Researcher: The target is DRJ52_04090, a UPF0235 protein from a Thermoprotei archaeon, possibly just one domain of it. The binder is a nanobody, numbered sequentially along its chain.

Target: MANYLIEDRDGVFLKVMVKSRAKANRIVGVEGDYLVVEIAAPPTAGRANTELLKFLRKELGVSQIAIIRGMRSRDKILFLRDADPAKVREAIEKILGESS

Starting nanobody: QVQLQESGGGLVQAGGSLRLSCAASGNISNILGMGWYRQAPGKERELVASIYGYVIPNYADSVKGRFTISRDNAKNTVYLQMNSLKPEDTAVYYCAAALFRGGLVIVEFNPENNYWGQGTQVTVSS

Predicted structure:
């Protein structure tokens, strides 16, 4: 079904669609193969990217996170280094179940 | 503190194939991605292919469908399988590694932040 999470030997890749200028930081749903994330920051000067990484690092309980594709696009691929795919998937699914 | 050693270059006729290898050694635990650049005479070095982790490849438009990048799970080696070679693929091919340096990282695979190998010549005759 939705393929927003890709397992890797060294961690997890996430496909995210960022909606900037939101009222709050939230993981809000899935559209196509992308996890939709609202970010309370303007999209300029890398501010939304920085806020996205800070938010997801805390929300998903991961130690290291990077944008590897889509630096200037709403559609991004992130790498969560050393993250456990099962734990990340469970955390996201719990969040999405609670926001119904 | 990462060393990269390329191998597998050579002379091949158009339509032929070559497989490049790049072995990484040293402090390799922080390698986020590896890739291949090439530089033809009189031209700037250009990205050919890259791979983040073990599963996310990226390719230059000029090589899509012909070249495949992969990374060995058991070894710290990246490969570039080059099929259907053309004379315009003639260049020195350089292995590159991008490191994950901790914390919050916004990473763009680019030549100024990479470790580089010494290069291997690929020559494709018509």
């Amino acid at each position: 079904m939705a393929n927003y999470l890709i397992e890797d030997r060294d961690g997890v890749f996430l496909k995210v669609m960022v909606k900037s200028r939101a009222k709050a930081n939230r993981i809000v749903g899935v559209e196509g193969d992308y996890l939709v994330v609202e970010i309370a920051a303007p999209p300029t000067a890398g501010r939304a990217n920085t806020e996205l990484l800070k938010f997801l690092r805390k929300e998903l309980g991961v130690s290291q996170i990077a944008i590897i594709r889509g630096m200037r696009s709403r559609d991004k691929i992130l790498f969560l280094r050393d993250a456990d795919p099962a734990k990340v998937r469970e955390a996201i699914e719990k969040i999405l179940g609670e926001s119904s | 503190q990462v060393q990269l050693q390329e191998s597998g270059g050579g002379l091949v006729q158009a339509g032929g194939s070559l497989r490049l290898s790049c072995a990484a050694s040293g402090n390799i635990s922080n390698i986020l991605g590896m890739g291949w650049y090439r530089q033809a005479p009189g031209k700037e070095r250009e990205l050919v292919a890259s791979i983040y982790g073990y599963v996310i490849p990226n390719y230059a438009d000029s090589v899509k469908g012909r070249f495949t990048i992969s990374r060995d799970n058991a070894k710290n080696t990246v490969y570039l399988q080059m099929n259907s070679l053309k004379p315009e693929d003639t260049a020195v091919y350089y292995c590159a590694a991008a490191l994950f340096r901790g914390g919050l990282v916004i990473v763009e695979f680019n030549p100024e932040n990479n470790y580089w190998g010494q290069g291997t010549q690929v020559t494709v005759s018509s």

What is the site like?

Modeller: It spans several strands, a helix and nearby loops. CDR3 pairs its backbone with the target strand carrying Ile65 and Ile67, while CDR1 and CDR2 cover target Phe13 and Phe79 and reach Asp8 and Arg9. All structures and binding effects here are model predictions, so experiments could disagree.

Researcher: Take aspartate in place of Tyr52, leucine in place of Ile56 and isoleucine in place of Val107. Tyr52 rests on target Phe13 and Ile68, Ile56 on target Ile6 and Phe13, and Val107 pairs with target Ile67. Is this variant stronger or weaker?

Modeller: Weaker, by prediction, with no reliable placement on the target. A charge against hydrophobic residues is a plausible cause, but the three mutations can't be separated.

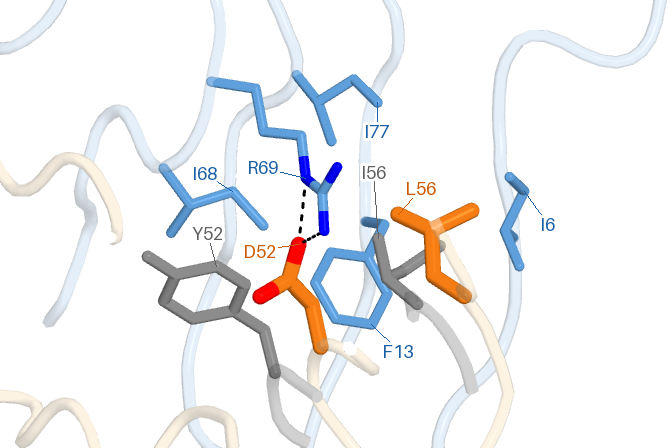
Leucine 56 and aspartate 52 near target Phe13 and Ile68, with old side chains gray, new ones orange and target residues blue. The close-ups each come from a single predicted structure, whose polar contacts are dashed; a bond that most other predictions lack is treated as absent in the text.

Researcher: What is the impact of aspartate in place of Asn58 and proline in place of Gly103? Asn58 only grazes target Arg69, and Gly103 target Ser63 to Ile65.

Modeller: Predicted binding strength increases, making this the parent sequence. Pro103 lies against target Arg57 and forms a backbone hydrogen bond with Ile65, and binder Gly102 bonds to target Gln64. Proline may stiffen the loop in its bound shape, though Asp58, still only near Arg69, could add charge attraction.

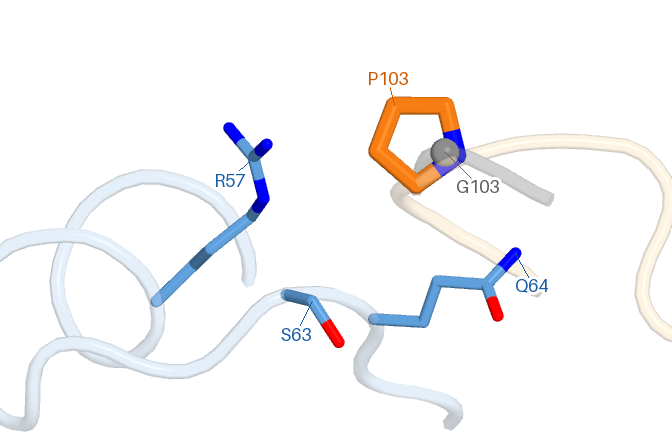
Proline 103 beside target Arg57, Ser63 and Gln64.

Researcher: Is complex formation favoured by arginine in place of Tyr52 and tyrosine in place of Phe100? Tyr52 covers target Phe13 and Ile68; Phe100 touches target Gln64 to Ala66, Phe79 and Arg81.

Modeller: Strongly disfavoured in the model, which finds no dependable pose. Either the charge or the added hydroxyl could be costly to bury.

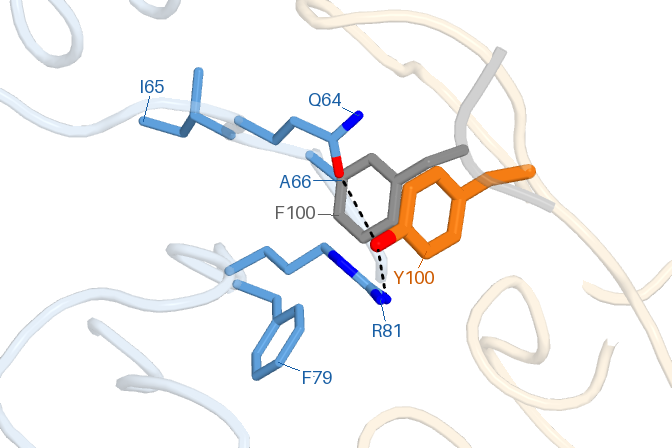
Tyrosine 100 with target Gln64, Ile65, Ala66, Phe79 and Arg81.

Researcher: How does valine look in place of both Leu32 and Tyr52? Both touch target Ile68; Leu32 also meets target Phe79, and Tyr52 Phe13.

Modeller: Poor; predicted binding deteriorates. Val52 keeps both partners, but Val32 loses Ile68. The smaller side chains probably fill this hydrophobic patch less completely.

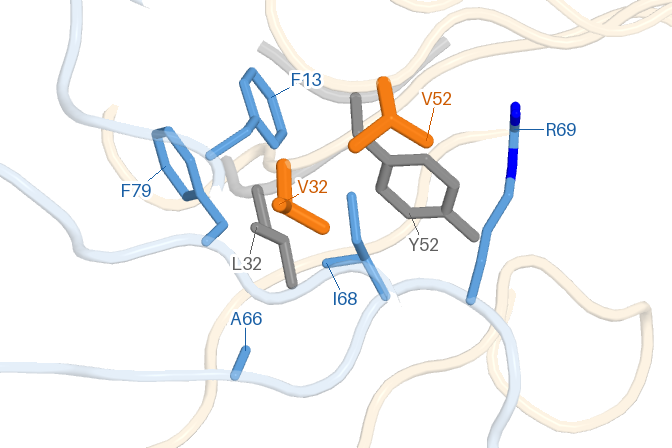
Valines 32 and 52 near target Phe13, Ile68 and Phe79.

Researcher: Consider glutamate in place of Tyr54, tryptophan in place of Pro103 and glutamine in place of Leu104. Tyr54 bonds to target Asp8 and rests on Arg9, Pro103 meets target Arg57 and Ile65, and Leu104 lies along target Leu53, Lys54 and Arg57. Stronger or weaker?

Modeller: Weaker, the model says. None of the new residues holds a lasting contact, and binder Ser29 loses its bond to target Arg81. The binder seems to shift, obscuring which mutation is responsible.

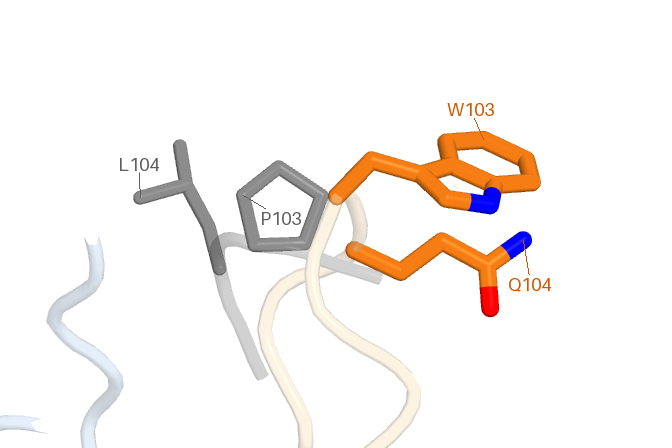
Tryptophan 103 and glutamine 104, with the old binder laid onto the new pose and no target residue close enough to draw.

Researcher: What do leucine in place of Tyr54 and tryptophan in place of Leu104 do? The old residues lean on target Arg9 and the target helix, respectively.

Modeller: Computed binding strength decreases. Leu54 keeps the backbone bond to target Asp8 but loses Arg9, and Trp104 touches target Leu53 and Lys54 but not Arg57. A flat ring may suit Arg9 better, and tryptophan may be too bulky beside the helix.

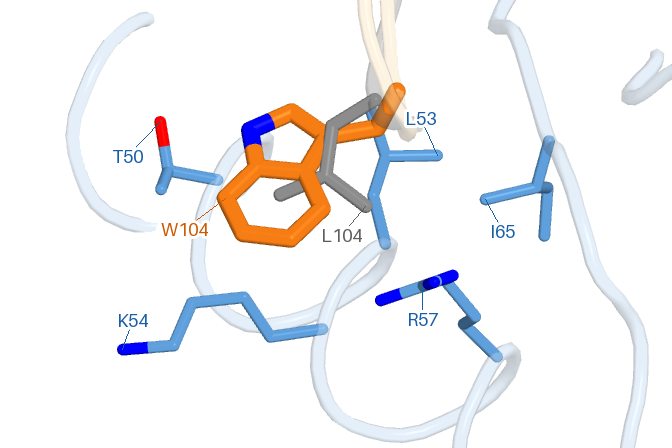
Tryptophan 104 near target Leu53, Lys54 and Arg57.

Researcher: Do tryptophan in place of Phe100 and threonine in place of Leu104 favour the complex? Phe100 sits between the target's 64–66 stretch, Phe79 and Arg81, with Leu104 along the helix.

Modeller: The complex is predicted to be favoured, and both mutations join the parent sequence. Trp100 keeps the same partners, perhaps covering them more fully with its larger ring. Thr104 touches target Leu53 and Ile65, giving up Lys54 and Arg57. Either could supply the gain.

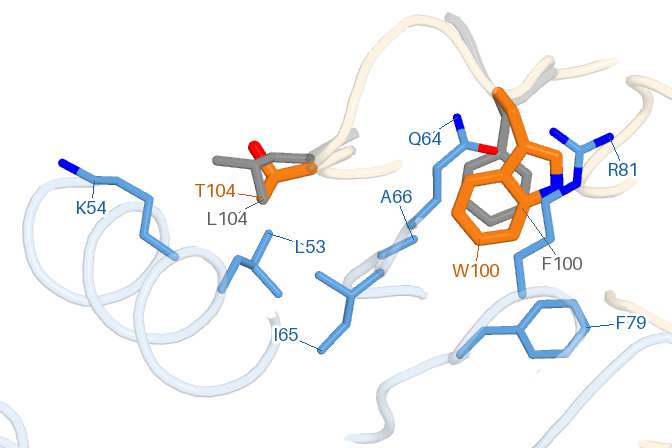
Tryptophan 100 and threonine 104 with target Leu53, Ile65, Phe79 and Arg81.

Researcher: How about threonine in place of Val55, arginine in place of Ile56 and threonine in place of Val105? Val55 touches target Asp8 and Phe13, Ile56 target Ile6, Phe13 and Ile68, and Val105 pairs with target Ile65 and Ile67 while touching Ala66.

Modeller: Promising: modelled binding improves, and all three are carried forward. Thr55 adds a side-chain hydrogen bond to Asp8 alongside the backbone one, Arg56 retains only Phe13, and Thr105 preserves the pairing. A hydroxyl suits a carboxylate, which may explain the gain, though it isn't isolated.

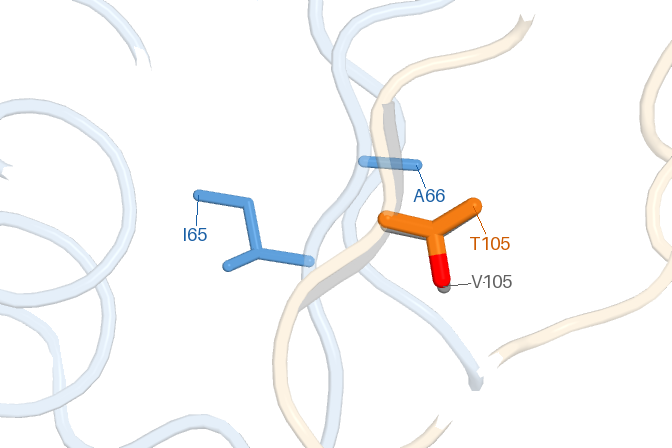
Threonine 105 beside target Ile65 and Ala66.

Researcher: Is a variant with valine in place of Tyr52 and glycine in place of Tyr54 stronger or weaker? Those rings cover target Phe13 and Ile68, and target Arg9, respectively.

Modeller: It is expected to be weaker. Val52 keeps its partners, but Gly54 retains only the backbone bond to target Asp8, and binder Leu32 leaves target Ala66 and Phe79. Removing two rings probably buries less surface.

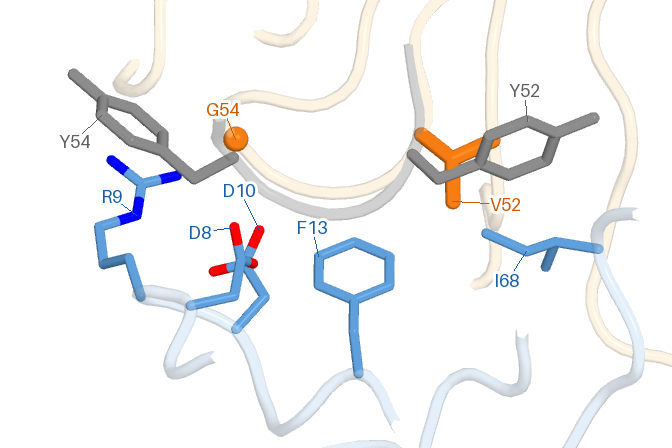
Valine 52 and glycine 54 near target Asp8, Arg9, Phe13 and Ile68.

Researcher: What is the effect of asparagine in place of Gly53 and tyrosine in place of Arg56? Gly53 skims target Asp8, Asp10, Phe13 and Phe79; Arg56 touches Phe13.

Modeller: Predicted binding strength falls. Yet Asn53 hydrogen-bonds to both aspartates, and Tyr56 reaches target Ile6, Phe13, Arg69 and Ile77. Binder Leu32 trades target Ala66 and Phe79 for Ile68, so the added bulk may disturb the existing fit.

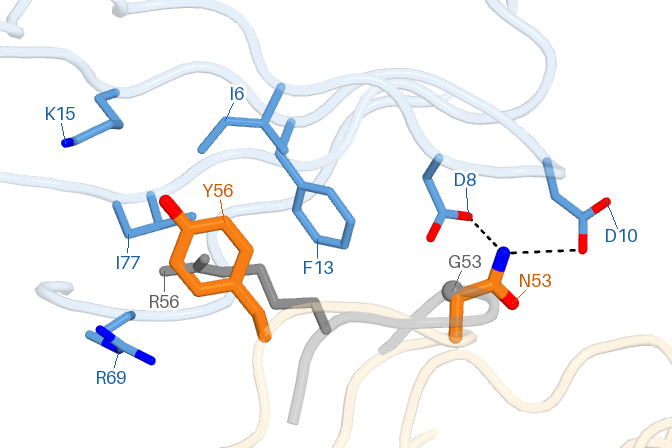
Asparagine 53 and tyrosine 56 near target Ile6, Asp8, Asp10 and Phe13.

Researcher: Is the complex favoured by leucine in place of Pro103 and alanine in place of Thr105? Both old residues bond to the target strand, and Pro103 touches target Arg57.

Modeller: Heavily disfavoured, by prediction. The contacts persist, so they don't explain it. Proline's rigidity and threonine's strand-favouring branch may help hold the loop in shape.

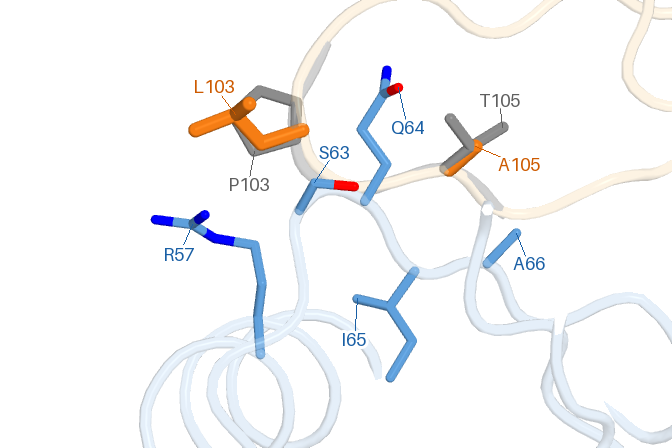
Leucine 103 and alanine 105 near target Arg57, Ile65 and Ala66.

Researcher: How do alanine in place of Gly53 and glutamate in place of Pro103 look? Gly53 hardly meets the target, while Pro103 contacts target Arg57 and Ile65.

Modeller: Poor, with computed binding declining. Ala53 touches target Phe13 and Phe79, and Glu103 forms a salt bridge with Arg57, but binder Leu32 again loses target Ala66 and Phe79. Crowding at 53 or a looser CDR3 may outweigh the new contacts.

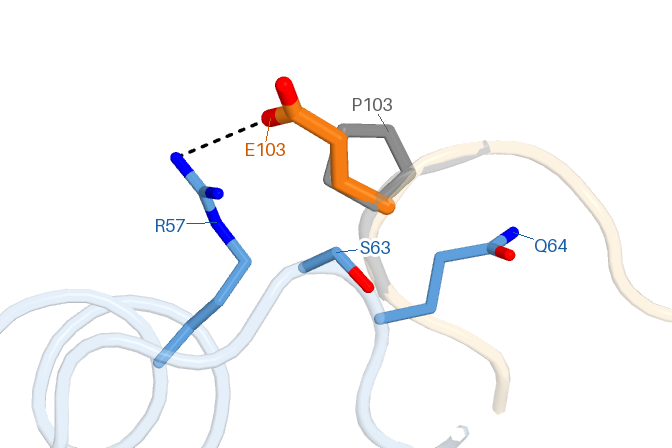
Glutamate 103 with target Arg57, Ser63 and Gln64.

Researcher: Suppose proline in place of Tyr52, which covers target Phe13 and Ile68, and lysine in place of Val107, which pairs with target Ile67 and touches Ile68. Stronger or weaker?

Modeller: Much weaker in the prediction. Pro52 loses Phe13, Lys107 loses the pairing, and binder Thr55 no longer bonds to target Asp8. Proline may distort CDR2, while lysine seems ill suited to this hydrophobic strand.

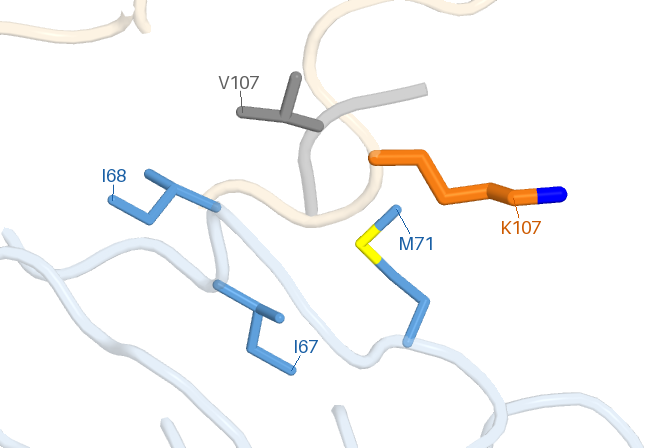
Lysine 107 near target Ile67, Ile68 and Met71.

Researcher: What is the impact of isoleucine in place of Arg56, which touches target Phe13, and leucine in place of Ala98, which has no lasting target contact?

Modeller: Predicted binding strength is essentially unaffected, and the parent sequence stays. Ile56 touches target Phe13 and Ile77, while Leu98 makes no regular contact. Small gains may offset binder Val107 losing its pairing with target Ile67.

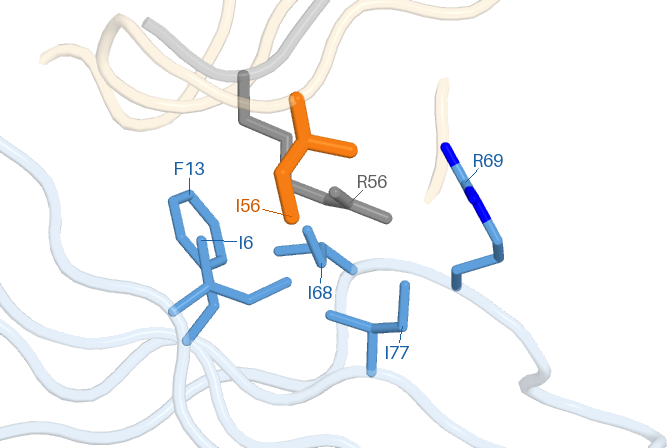
Isoleucine 56 near target Ile6, Phe13 and Ile77.

Researcher: Do serine in place of Thr55 and valine in place of Ile106 favour the complex or disfavour it? Thr55 bonds to target Asp8, and Ile106 touches target Met71.

Modeller: Neither; modelled formation is about the same, so the parent sequence stands. Ser55 only brushes Asp8, while Val106 touches target Ile67 and Met71. The effects may cancel, or the Asp8 bonds may matter less than they appear to.

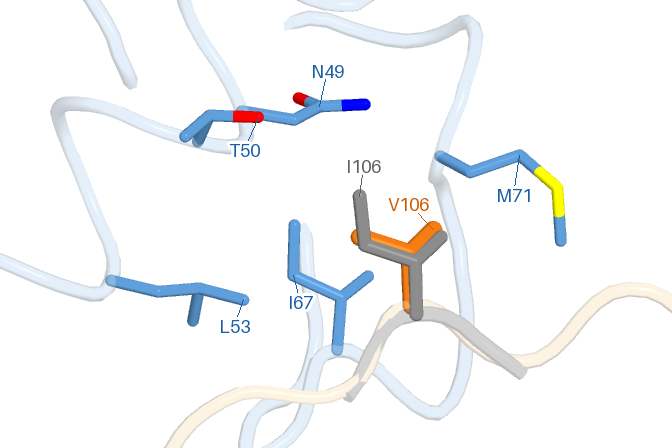
Valine 106 near target Leu53, Ile67 and Met71.

Researcher: How do serine in place of Tyr54, proline in place of Thr55 and tyrosine in place of Thr105 look? The first two bond to target Asp8, Tyr54 also covers Arg9, and Thr105 pairs with the target strand.

Modeller: Very poor; predicted binding deteriorates sharply. Ser54 bonds to Asp8 and Tyr105 keeps the pairing, but Pro55 loses contact and binder Tyr52 leaves target Phe13. Proline lacks a backbone NH and may reshape CDR2, though the other mutations could contribute.

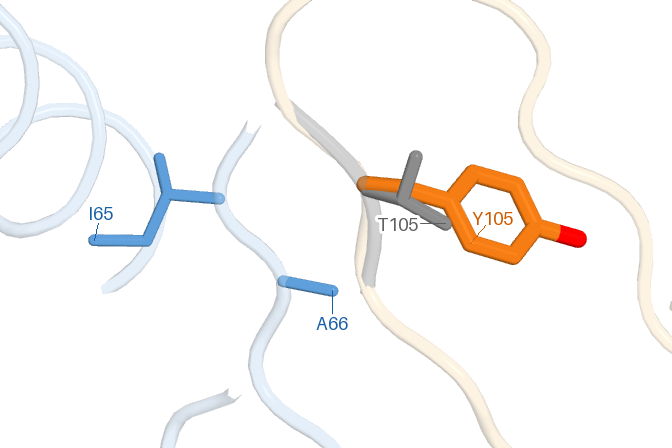
Tyrosine 105 beside target Ile65 and Ala66.

Researcher: Take glutamate in place of Tyr54, which meets target Asp8 and Arg9, and arginine in place of Gly102, whose backbone bonds to target Gln64. Stronger or weaker?

Modeller: Weaker, as modelled. Both positions keep their contacts, while binder Leu32 loses target Ala66 and Phe79. The cause is unclear; glutamate may be repelled by target Asp8 and Asp10, or the CDR3 turn may need glycine's flexibility.

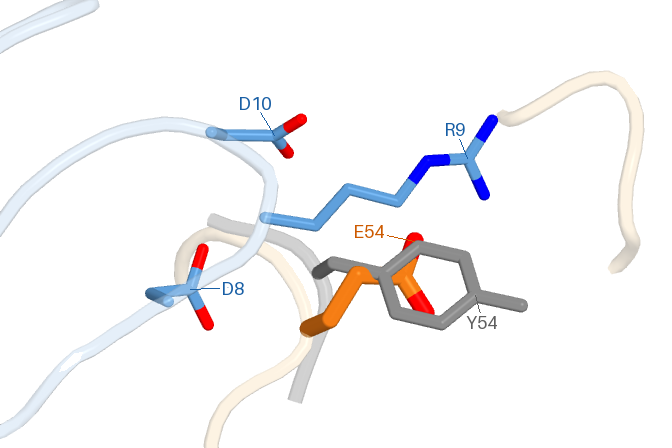
Glutamate 54 with target Asp8, Arg9 and Asp10.

Researcher: Which design is best overall?

Modeller: The one carrying Thr55, Arg56, Asp58, Trp100, Pro103, Thr104 and Thr105. It is predicted to bind far better than the start, in a confident pose where Asp58 forms a salt bridge with target Arg69, and binder Lys75 another with target Asp10.

Its sequence: QVQLQESGGGLVQAGGSLRLSCAASGNISNILGMGWYRQAPGKERELVASIYGYTRPDYADSVKGRFTISRDNAKNTVYLQMNSLKPEDTAVYYCAAALWRGPTTIVEFNPENNYWGQGTQVTVSS

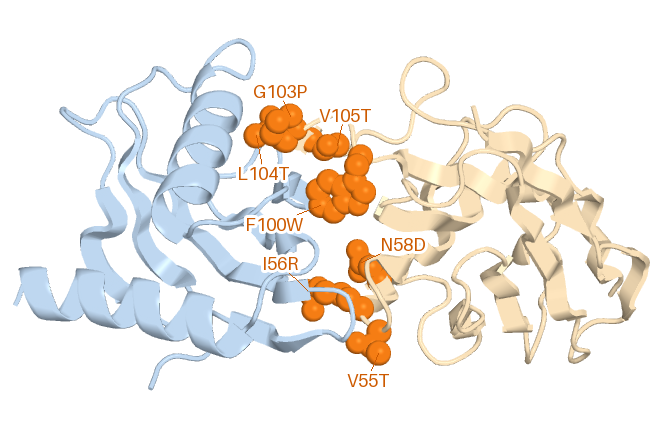
The whole final complex, target pale blue and binder pale orange, with side chains that differ from the start as orange spheres.

Researcher: So what does this target want from a binder?

Modeller: The predictions favour a CDR3 that pairs with target Ile65 and Ile67, with proline at 103, compact threonine at 104, branched residues at 105 to 107, and tryptophan at 100 against target Phe79 and Arg81. They favour binder Leu32 and Tyr52 over the target's hydrophobic patch, glycine at 53, tyrosine at 54 against target Arg9, and a small hydroxyl residue at 55 near target Asp8. Position 56 appears more tolerant.

Since mutations come in groups, these preferences are inferences. The predictions argue against charge at 52, lysine at 107, proline at 52 or 55, and replacing Tyr54 or Pro103, and they warn that extra contacts may not pay when the existing fit shifts.